Design review of a minibinder against AlpA

A tyrosine flanked by arginines marks the site on AlpA, a putative DNA-binding transcriptional regulator from Actinomycetes. Its ring offers a surface to pack against, and its hydroxyl can form hydrogen bonds. All structures and binding effects described here are computed, not measured.

Target sequence: MTTRTRLVCRCGGAIRPRRYLTIPELCEDLDITRSTYYDWRRTGKAPRSRRLPNGSIRIDRDVYEAWLDTLIEEDN

Starting minibinder, 93 residues: GPSKADVLKEAKAGIKELIKKIPELAKKIKDGKKLAKEFLKAGKKLIKKLAKKDDDGTIAARYKKAIDIAAVALSDGQVEDAIDILTEIINAQ

A model of the two together, with the target as the first chain:
Amino acid sequence: MTTRTRLVCRCGGAIRPRRYLTIPELCEDLDITRSTYYDWRRTGKAPRSRRLPNGSIRIDRDVYEAWLDTLIEEDN
Amino acid sequence: GPSKADVLKEAKAGIKELIKKIPELAKKIKDGKKLAKEFLKAGKKLIKKLAKKDDDGTIAARYKKAIDIAAVALSDGQVEDAIDILTEIINAQ
Repeated sequence: MTTRTRLVCRCGGAIRPRRYLTIPELCEDLDITRSTYYDWRRTGKAPRSRRLPNGSIRIDRDVYEAWLDTLIEEDN
Repeated sequence: GPSKADVLKEAKAGIKELIKKIPELAKKIKDGKKLAKEFLKAGKKLIKKLAKKDDDGTIAARYKKAIDIAAVALSDGQVEDAIDILTEIINAQ
């Protein structure tokens, strides 16, 4: 599975990845608790996010994927 | 000084009061950052009281961390997440 399939929307009959994730979607994708995510936010380890005018948080999909790439470890 | 069990009991009671306060504050304060700020005022008072009684500081530090994490959730407008974070710390002790 190349994407988090529940993050895909249908736009005019085409299927494409959504532009962003919500906090629950990110936590589910990484199999982490919300407490872990917010601790990462607090300590500067979370991916960059956008704050909408209503205060809600969104993580751009391309930012999330790039952040995931920074977590890759080389084998010792 | 007070036992660790006494300090822990006071900490849990204080967190339960903070949990009750969150919905009350959220009715009055719609901006998440302002909501988190008011929540942190109450949390700081609890931690100050615990720190005076917690000889090695481990209980006060643990509960302060949980309060700080919950405040991030509140600043993001995630009231239920903040409550869940605080509920977890009292159930874990």

That tyrosine is the target's Y38, and the starting binder surrounds it with I69, V72 and A73 from helix 3 and D81 and I85 from helix 4. Nearby, binder D76 forms salt bridges with target R41 and R51, while binder D81 and D84 pair with target R34. Every edit is to the binder, and each trial builds on the current lead, initially the starting design.

Trial 1. P23K/A61K/S75A changes P23 in helix 1 and A61 in helix 3, neither in steady contact, and S75 in helix 3, whose backbone hydrogen-bonds to target R51. The predicted effect on complex formation is negligible, so the starting design stays. Neither lysine engages the target, and A75 only grazes R51. Binder K33 also loses its proximity to R51, and D81's packing and D84's salt bridge with target R34 disappear, at no evident net cost.

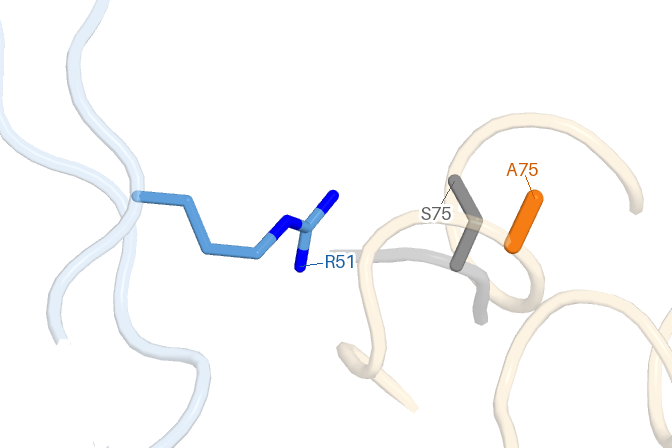
S75A beside target R51, with the old side chain gray, the new one orange and target residues blue. The close-ups each come from a single predicted structure, whose polar contacts are dashed; the description keeps to bonds found in a majority of the models.

Trial 2. A13K/I83K puts lysines at positions in helices 1 and 4 that have no lasting target contact. According to the prediction, the variant binds about as well as the current lead, which is kept. Neither lysine finds a partner. Binder D84 again loses its salt bridge to target R34, suggesting that this pair contributes little.

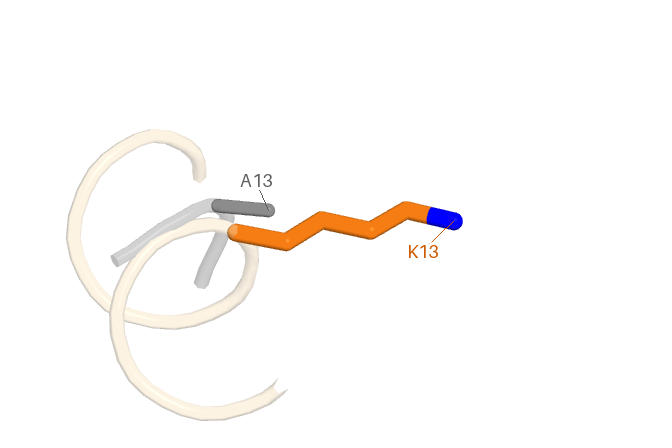
A13K, with no target residue near enough to draw.

Trial 3. D84Y/I85H, in helix 4, replaces the aspartate paired with target R34 and the isoleucine resting on target S35 and Y38. Modeled engagement with the target intensifies, and the variant becomes the current lead. H85 lies against S35 and hydrogen-bonds to it, while Y84 has no stable partner. Binder K33 gains packing against target R51, while I69 loses its packing with target Y38 and D81 with target R34. Histidine plausibly suits the serine hydroxyl better than isoleucine does, though neither edit is tested alone.

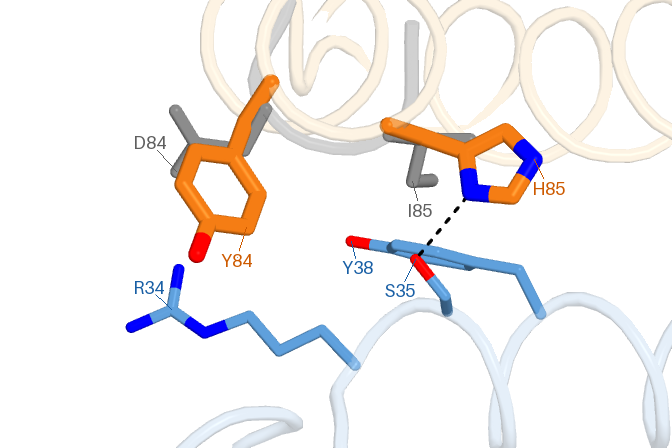
D84Y/I85H with target R34, S35 and Y38.

Trial 4. I69L/A73Y alters helix 3 where I69 touches target D39 and A73 touches target Y38. From what the model says, the pair greatly diminishes binding, and it is dropped. No reliable binding pose emerges, so new contacts cannot be read. A tyrosine may be too large for the space alanine occupies against Y38.

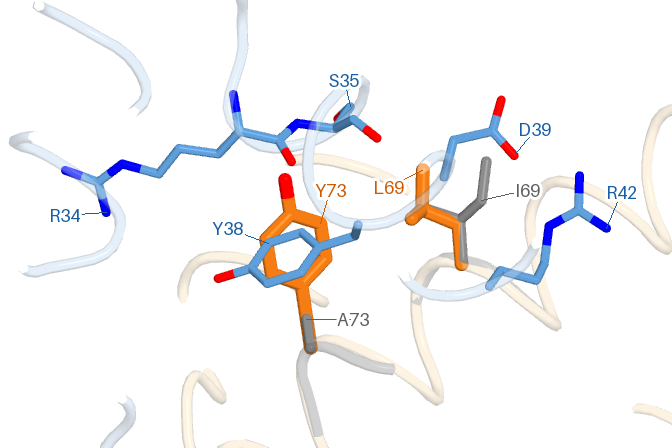
I69L/A73Y overlaid on the current lead's pose, near target S35, Y38 and D39.

Trial 5. K65Y/I69N replaces K65 in helix 3, which forms a salt bridge with target D39 close to the like-charged R42, and I69, which also meets D39. The model suggests much looser binding, and the current lead stands. The binder cannot be placed with confidence. Losing both the charge pair and the nonpolar packing around D39 may be responsible.

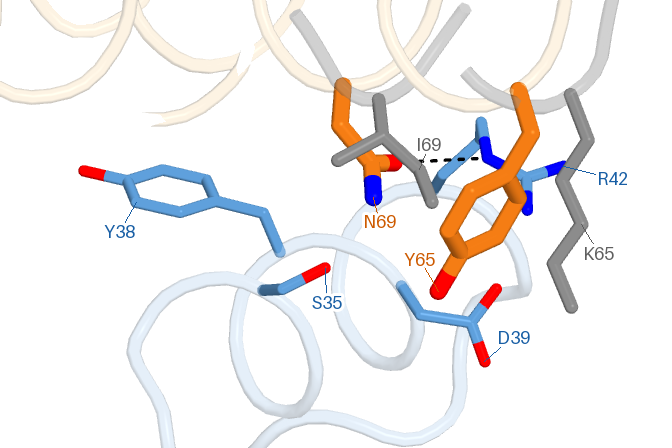
K65Y/I69N with target S35, Y38, D39 and R42.

Trial 6. V72T/D76Q changes the valine nestled among target Y38, R41 and R42, and the aspartate that bridges target R41 and R51 beside I57. The computed consequence is a large loss of binding, and neither edit is kept. The pose is uncertain, but the chemistry suggests a cause: threonine puts a hydroxyl into a packed spot, and glutamine removes the negative charge between the arginines.

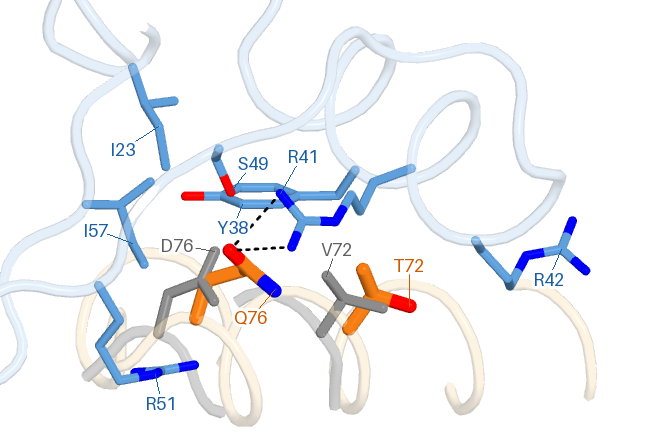
V72T/D76Q with target Y38, R41, R42, R51 and I57.

Trial 7. K65R/A73V keeps the positive charge facing target D39 and enlarges the alanine on target Y38. The variant is predicted to bind far worse than the current lead and is set aside. It has no dependable pose. Valine is branched near the backbone and may crowd Y38 or strain helix 3, although a bulkier cation near target R42 could also hurt.

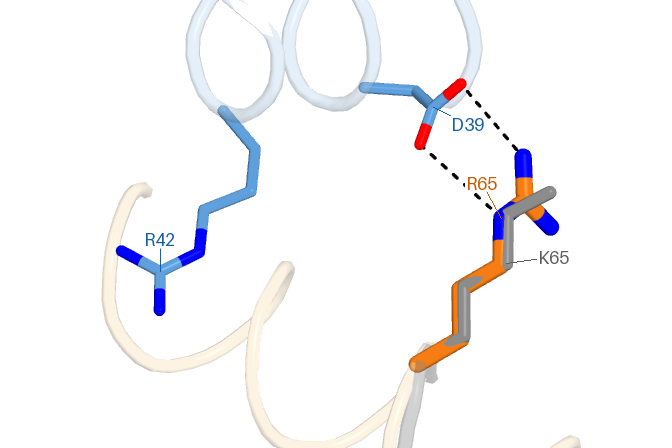
K65R with target D39 and R42.

Trial 8. K65D/A73Y reverses the charge paired with target D39 and substitutes a ring for the methyl group touching target Y38. Engagement fades sharply in the prediction, leaving the current lead in place. With no trustworthy complex to inspect, repulsion from D39 and crowding at Y38 are both reasonable guesses.

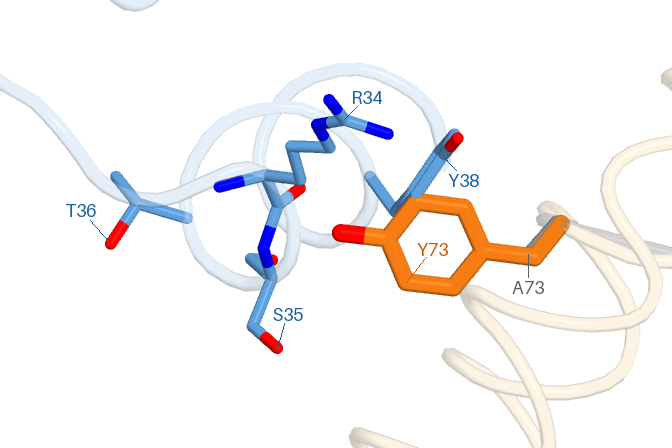
A73Y overlaid on the current lead's pose, near target R34, S35, T36 and Y38.

Trial 9. V72S/D76Q puts a small polar residue in place of the valine against target Y38, R41 and R42, and neutralizes the partner of target R41 and R51. The model indicates severely diminished binding, and the edits are discarded. No clear docking arrangement is found. Serine probably supplies too little packing, but D76Q, shared with trial 6, could account for both results.

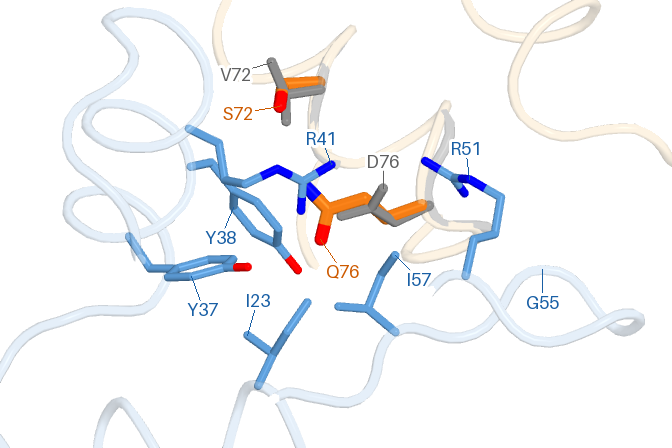
V72S/D76Q overlaid on the current lead's pose, near target Y38, R41 and R51.

Trial 10. K65S/I69G shortens the lysine paired with target D39 and removes the isoleucine side chain lying against it. Modeling suggests that binding loosens greatly, so the current lead is retained. The binder's position is unresolved. The edits probably leave D39 uncovered, and glycine may also destabilize helix 3.

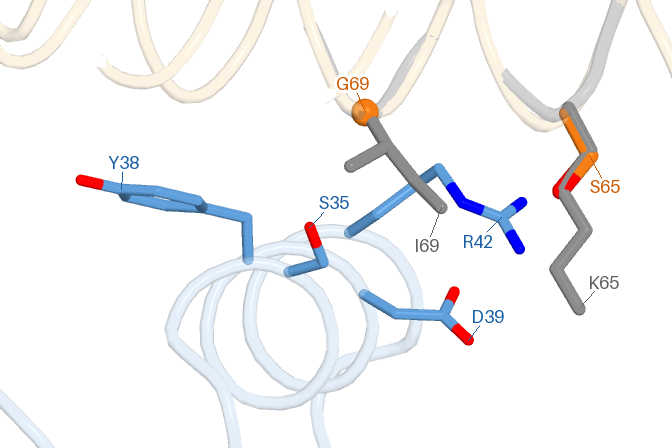
K65S/I69G overlaid on the current lead's pose, near target Y38, D39 and R42.

Trial 11. V7I/K33E changes a helix 1 valine with no steady contact and the helix 2 lysine that lies against target R51 despite their like charges. The predicted result for complex formation is a loss, and the variant is dropped. Neither new residue holds a contact, so the salt bridge that E33 might offer R51 does not appear. The lysine's packing may be worth more than its charge suggests.

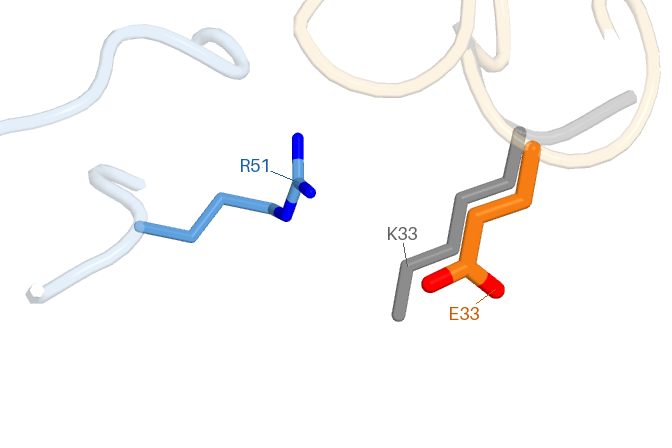
K33E with target R51.

Trial 12. P23K/K65Q/Q78Y changes the noncontacting proline, the lysine between target D39 and R42, and a loop glutamine that only brushes target Y38. According to the prediction, this variant binds better, and it becomes the current lead. Y78 packs against target I23 and P24, Q65 scarcely reaches D39 and R42, and K23 makes no lasting contact. Binder S75 adds a hydrogen bond to target R51, while D76 gains packing with target I23 and D81 with target R34. Covering a nonpolar patch with a ring is a likely benefit, though relief of repulsion near R42 may share the credit.

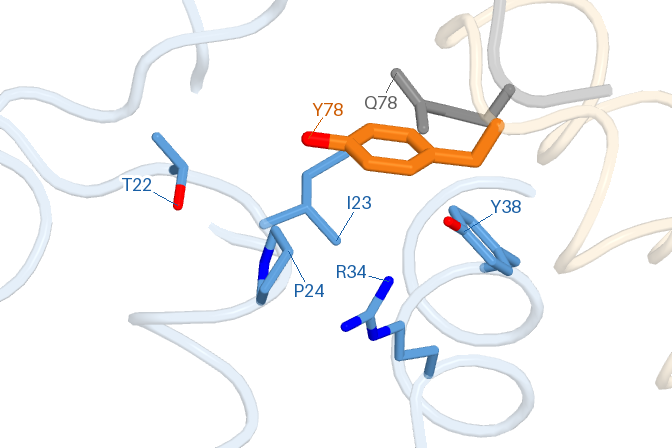
Q78Y with target I23, P24, R34 and Y38.

Trial 13. V7I/Y84K edits positions in helices 1 and 4, neither in steady contact with the target. Computed engagement strengthens, and both edits pass into the current lead. Neither I7 nor K84 gains a partner, so the contacts do not explain the improvement. V7I is also part of trial 11, which hints that K33E causes the loss there.

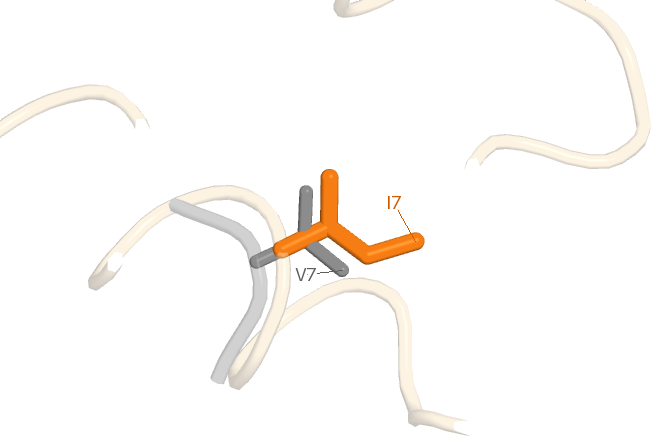
V7I, with no target residue near enough to draw.

Trial 14. Q65K/G77A returns lysine to a position barely reaching target D39 and R42, and adds a methyl group to a loop glycine without stable contacts. From what the model says, binding is greatly diminished, and the current lead stays. K65 regains its salt bridge to D39 and its proximity to R42, while A77 has no partner. Since earlier leads accommodate K65, one inference is that glycine permits a turn that positions binder D76 and Y78, but the edits are not separated.

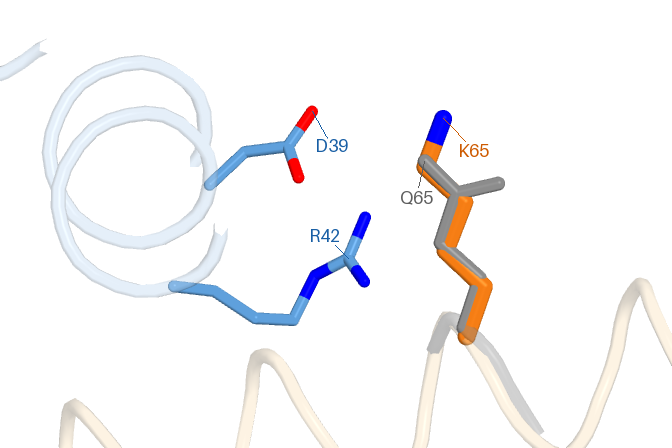
Q65K with target D39 and R42.

Trial 15. I69V/A73G trims a carbon from each of the residues resting on target D39 and Y38, respectively. The modeled complex suggests looser binding, and the pair is not carried forward. V69 still meets D39, but G73 hardly reaches Y38. Losing alanine's methyl group probably costs packing and helix stability, and the shorter valine may contribute.

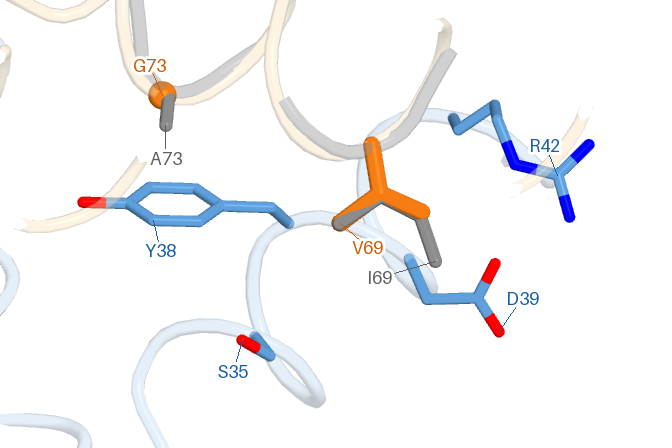
I69V/A73G with target S35, Y38, D39 and R42.

Trial 16. S75Y/D76E replaces the serine hydrogen-bonded to target R51 and lengthens the aspartate that bridges target R41 and R51 while touching I23 and I57. The predicted consequence is a large loss, so the current lead holds. Y75 keeps only the backbone hydrogen bond. E76 contacts target I23, Y38 and I57 and pairs with R41, but no longer with R51. Both positions give up an interaction with R51, which suggests that geometry matters here as well as charge.

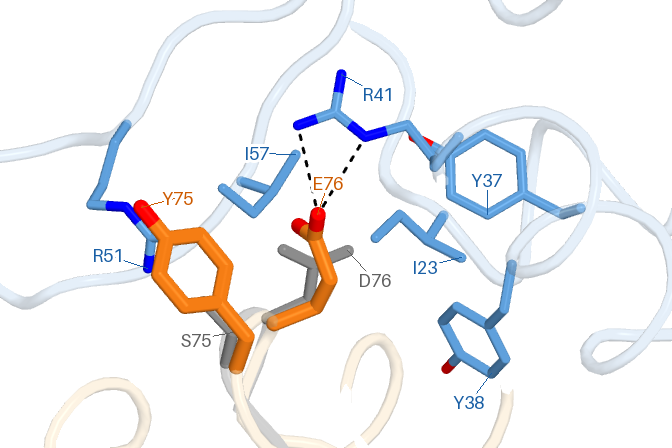
S75Y/D76E with target I23, Y38, R41, R51 and I57.

Trial 17. A73Q/H85F enlarges the alanine against target Y38 and replaces the histidine hydrogen-bonded to target S35. The prediction has this variant binding far worse, and it is not kept. No credible pose is obtained. Glutamine may crowd Y38, and phenylalanine offers a ring without the nitrogens that can bond to S35.

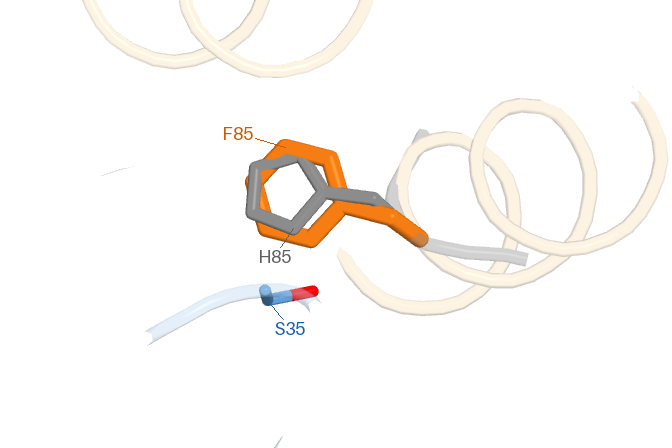
H85F overlaid on the current lead's pose, near target S35.

Trial 18. V72S/D76T/H85F changes the valine on target Y38, R41 and R42, the aspartate between target R41 and R51, and the histidine on target S35. Engagement is expected to fall steeply, and the current lead is unchanged. The model cannot settle on a placement. Packing, charge pairing and hydrogen bonding probably all suffer, so no single edit can be blamed.

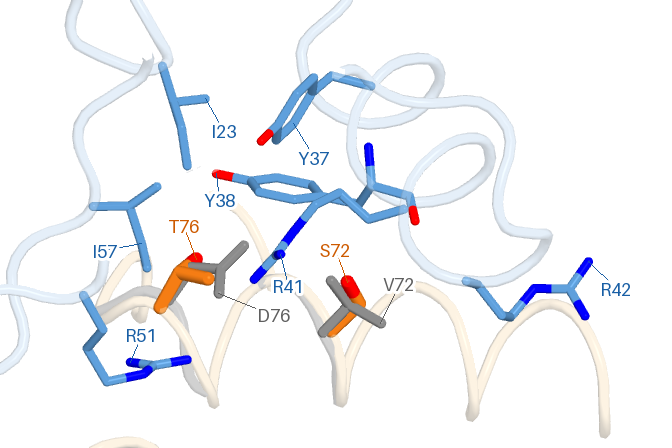
V72S/D76T overlaid on the current lead's pose, near target Y38, R41, R42 and R51.

Trial 19. I69V/Y78F shortens the isoleucine on target D39 and removes the hydroxyl from the ring covering target I23 and P24. The model points to diminished binding, and the edits are dropped. V69 still touches D39, F78 keeps the patch and adds target Y38, and binder Q65 now lies against target R42. These contacts do not explain the loss, though I69V, shared with trial 15, is a possible cause.

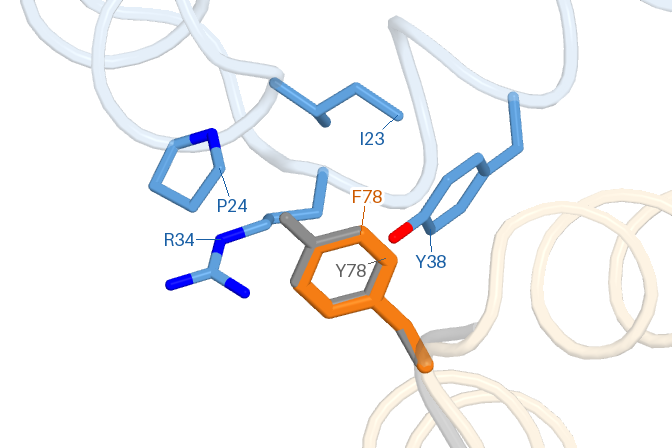
Y78F with target I23, P24, R34 and Y38.

The best design overall comes from trial 13 and carries V7I/P23K/K65Q/Q78Y/D84K/I85H relative to the start. It is predicted to bind far better than the starting design, with a confidently modeled interface.

Final sequence: GPSKADILKEAKAGIKELIKKIKELAKKIKDGKKLAKEFLKAGKKLIKKLAKKDDDGTIAARYKQAIDIAAVALSDGYVEDAIKHLTEIINAQ

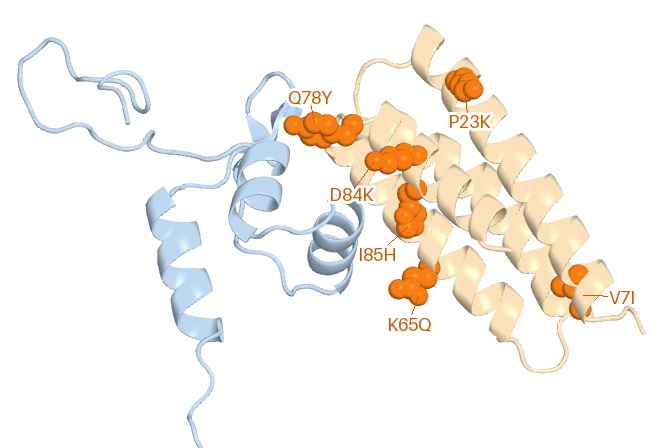
The final complex, with the target pale blue, the binder pale orange and side chains that differ from the start as orange spheres.

The predictions favor a close nonpolar fit along binder helix 3: isoleucine at 69 against target D39, valine at 72 among target Y38, R41 and R42, and alanine at 73 against Y38. Around this core they favor short polar side chains, with binder D76 bridging target R41 and R51 and binder S75 hydrogen-bonding to R51. The best design also has tyrosine at 78 over target I23 and P24, histidine at 85 on target S35, neutral glutamine at 65 and glycine at 77. Binder D81, which engages target R34 and Y38, and D68, which rests on target R42, are never edited. A salt bridge from position 65 or 84 appears dispensable.

The predictions disfavor variants that enlarge or remove the side chain at 73, make 72 polar, replace I69, neutralize or lengthen D76, or put phenylalanine at 85. Nor do they reward an acid at 33 simply for being near an arginine. Because every trial combines edits, these preferences are inferences, best supported at 73 and 76, where several different replacements all accompany predicted losses.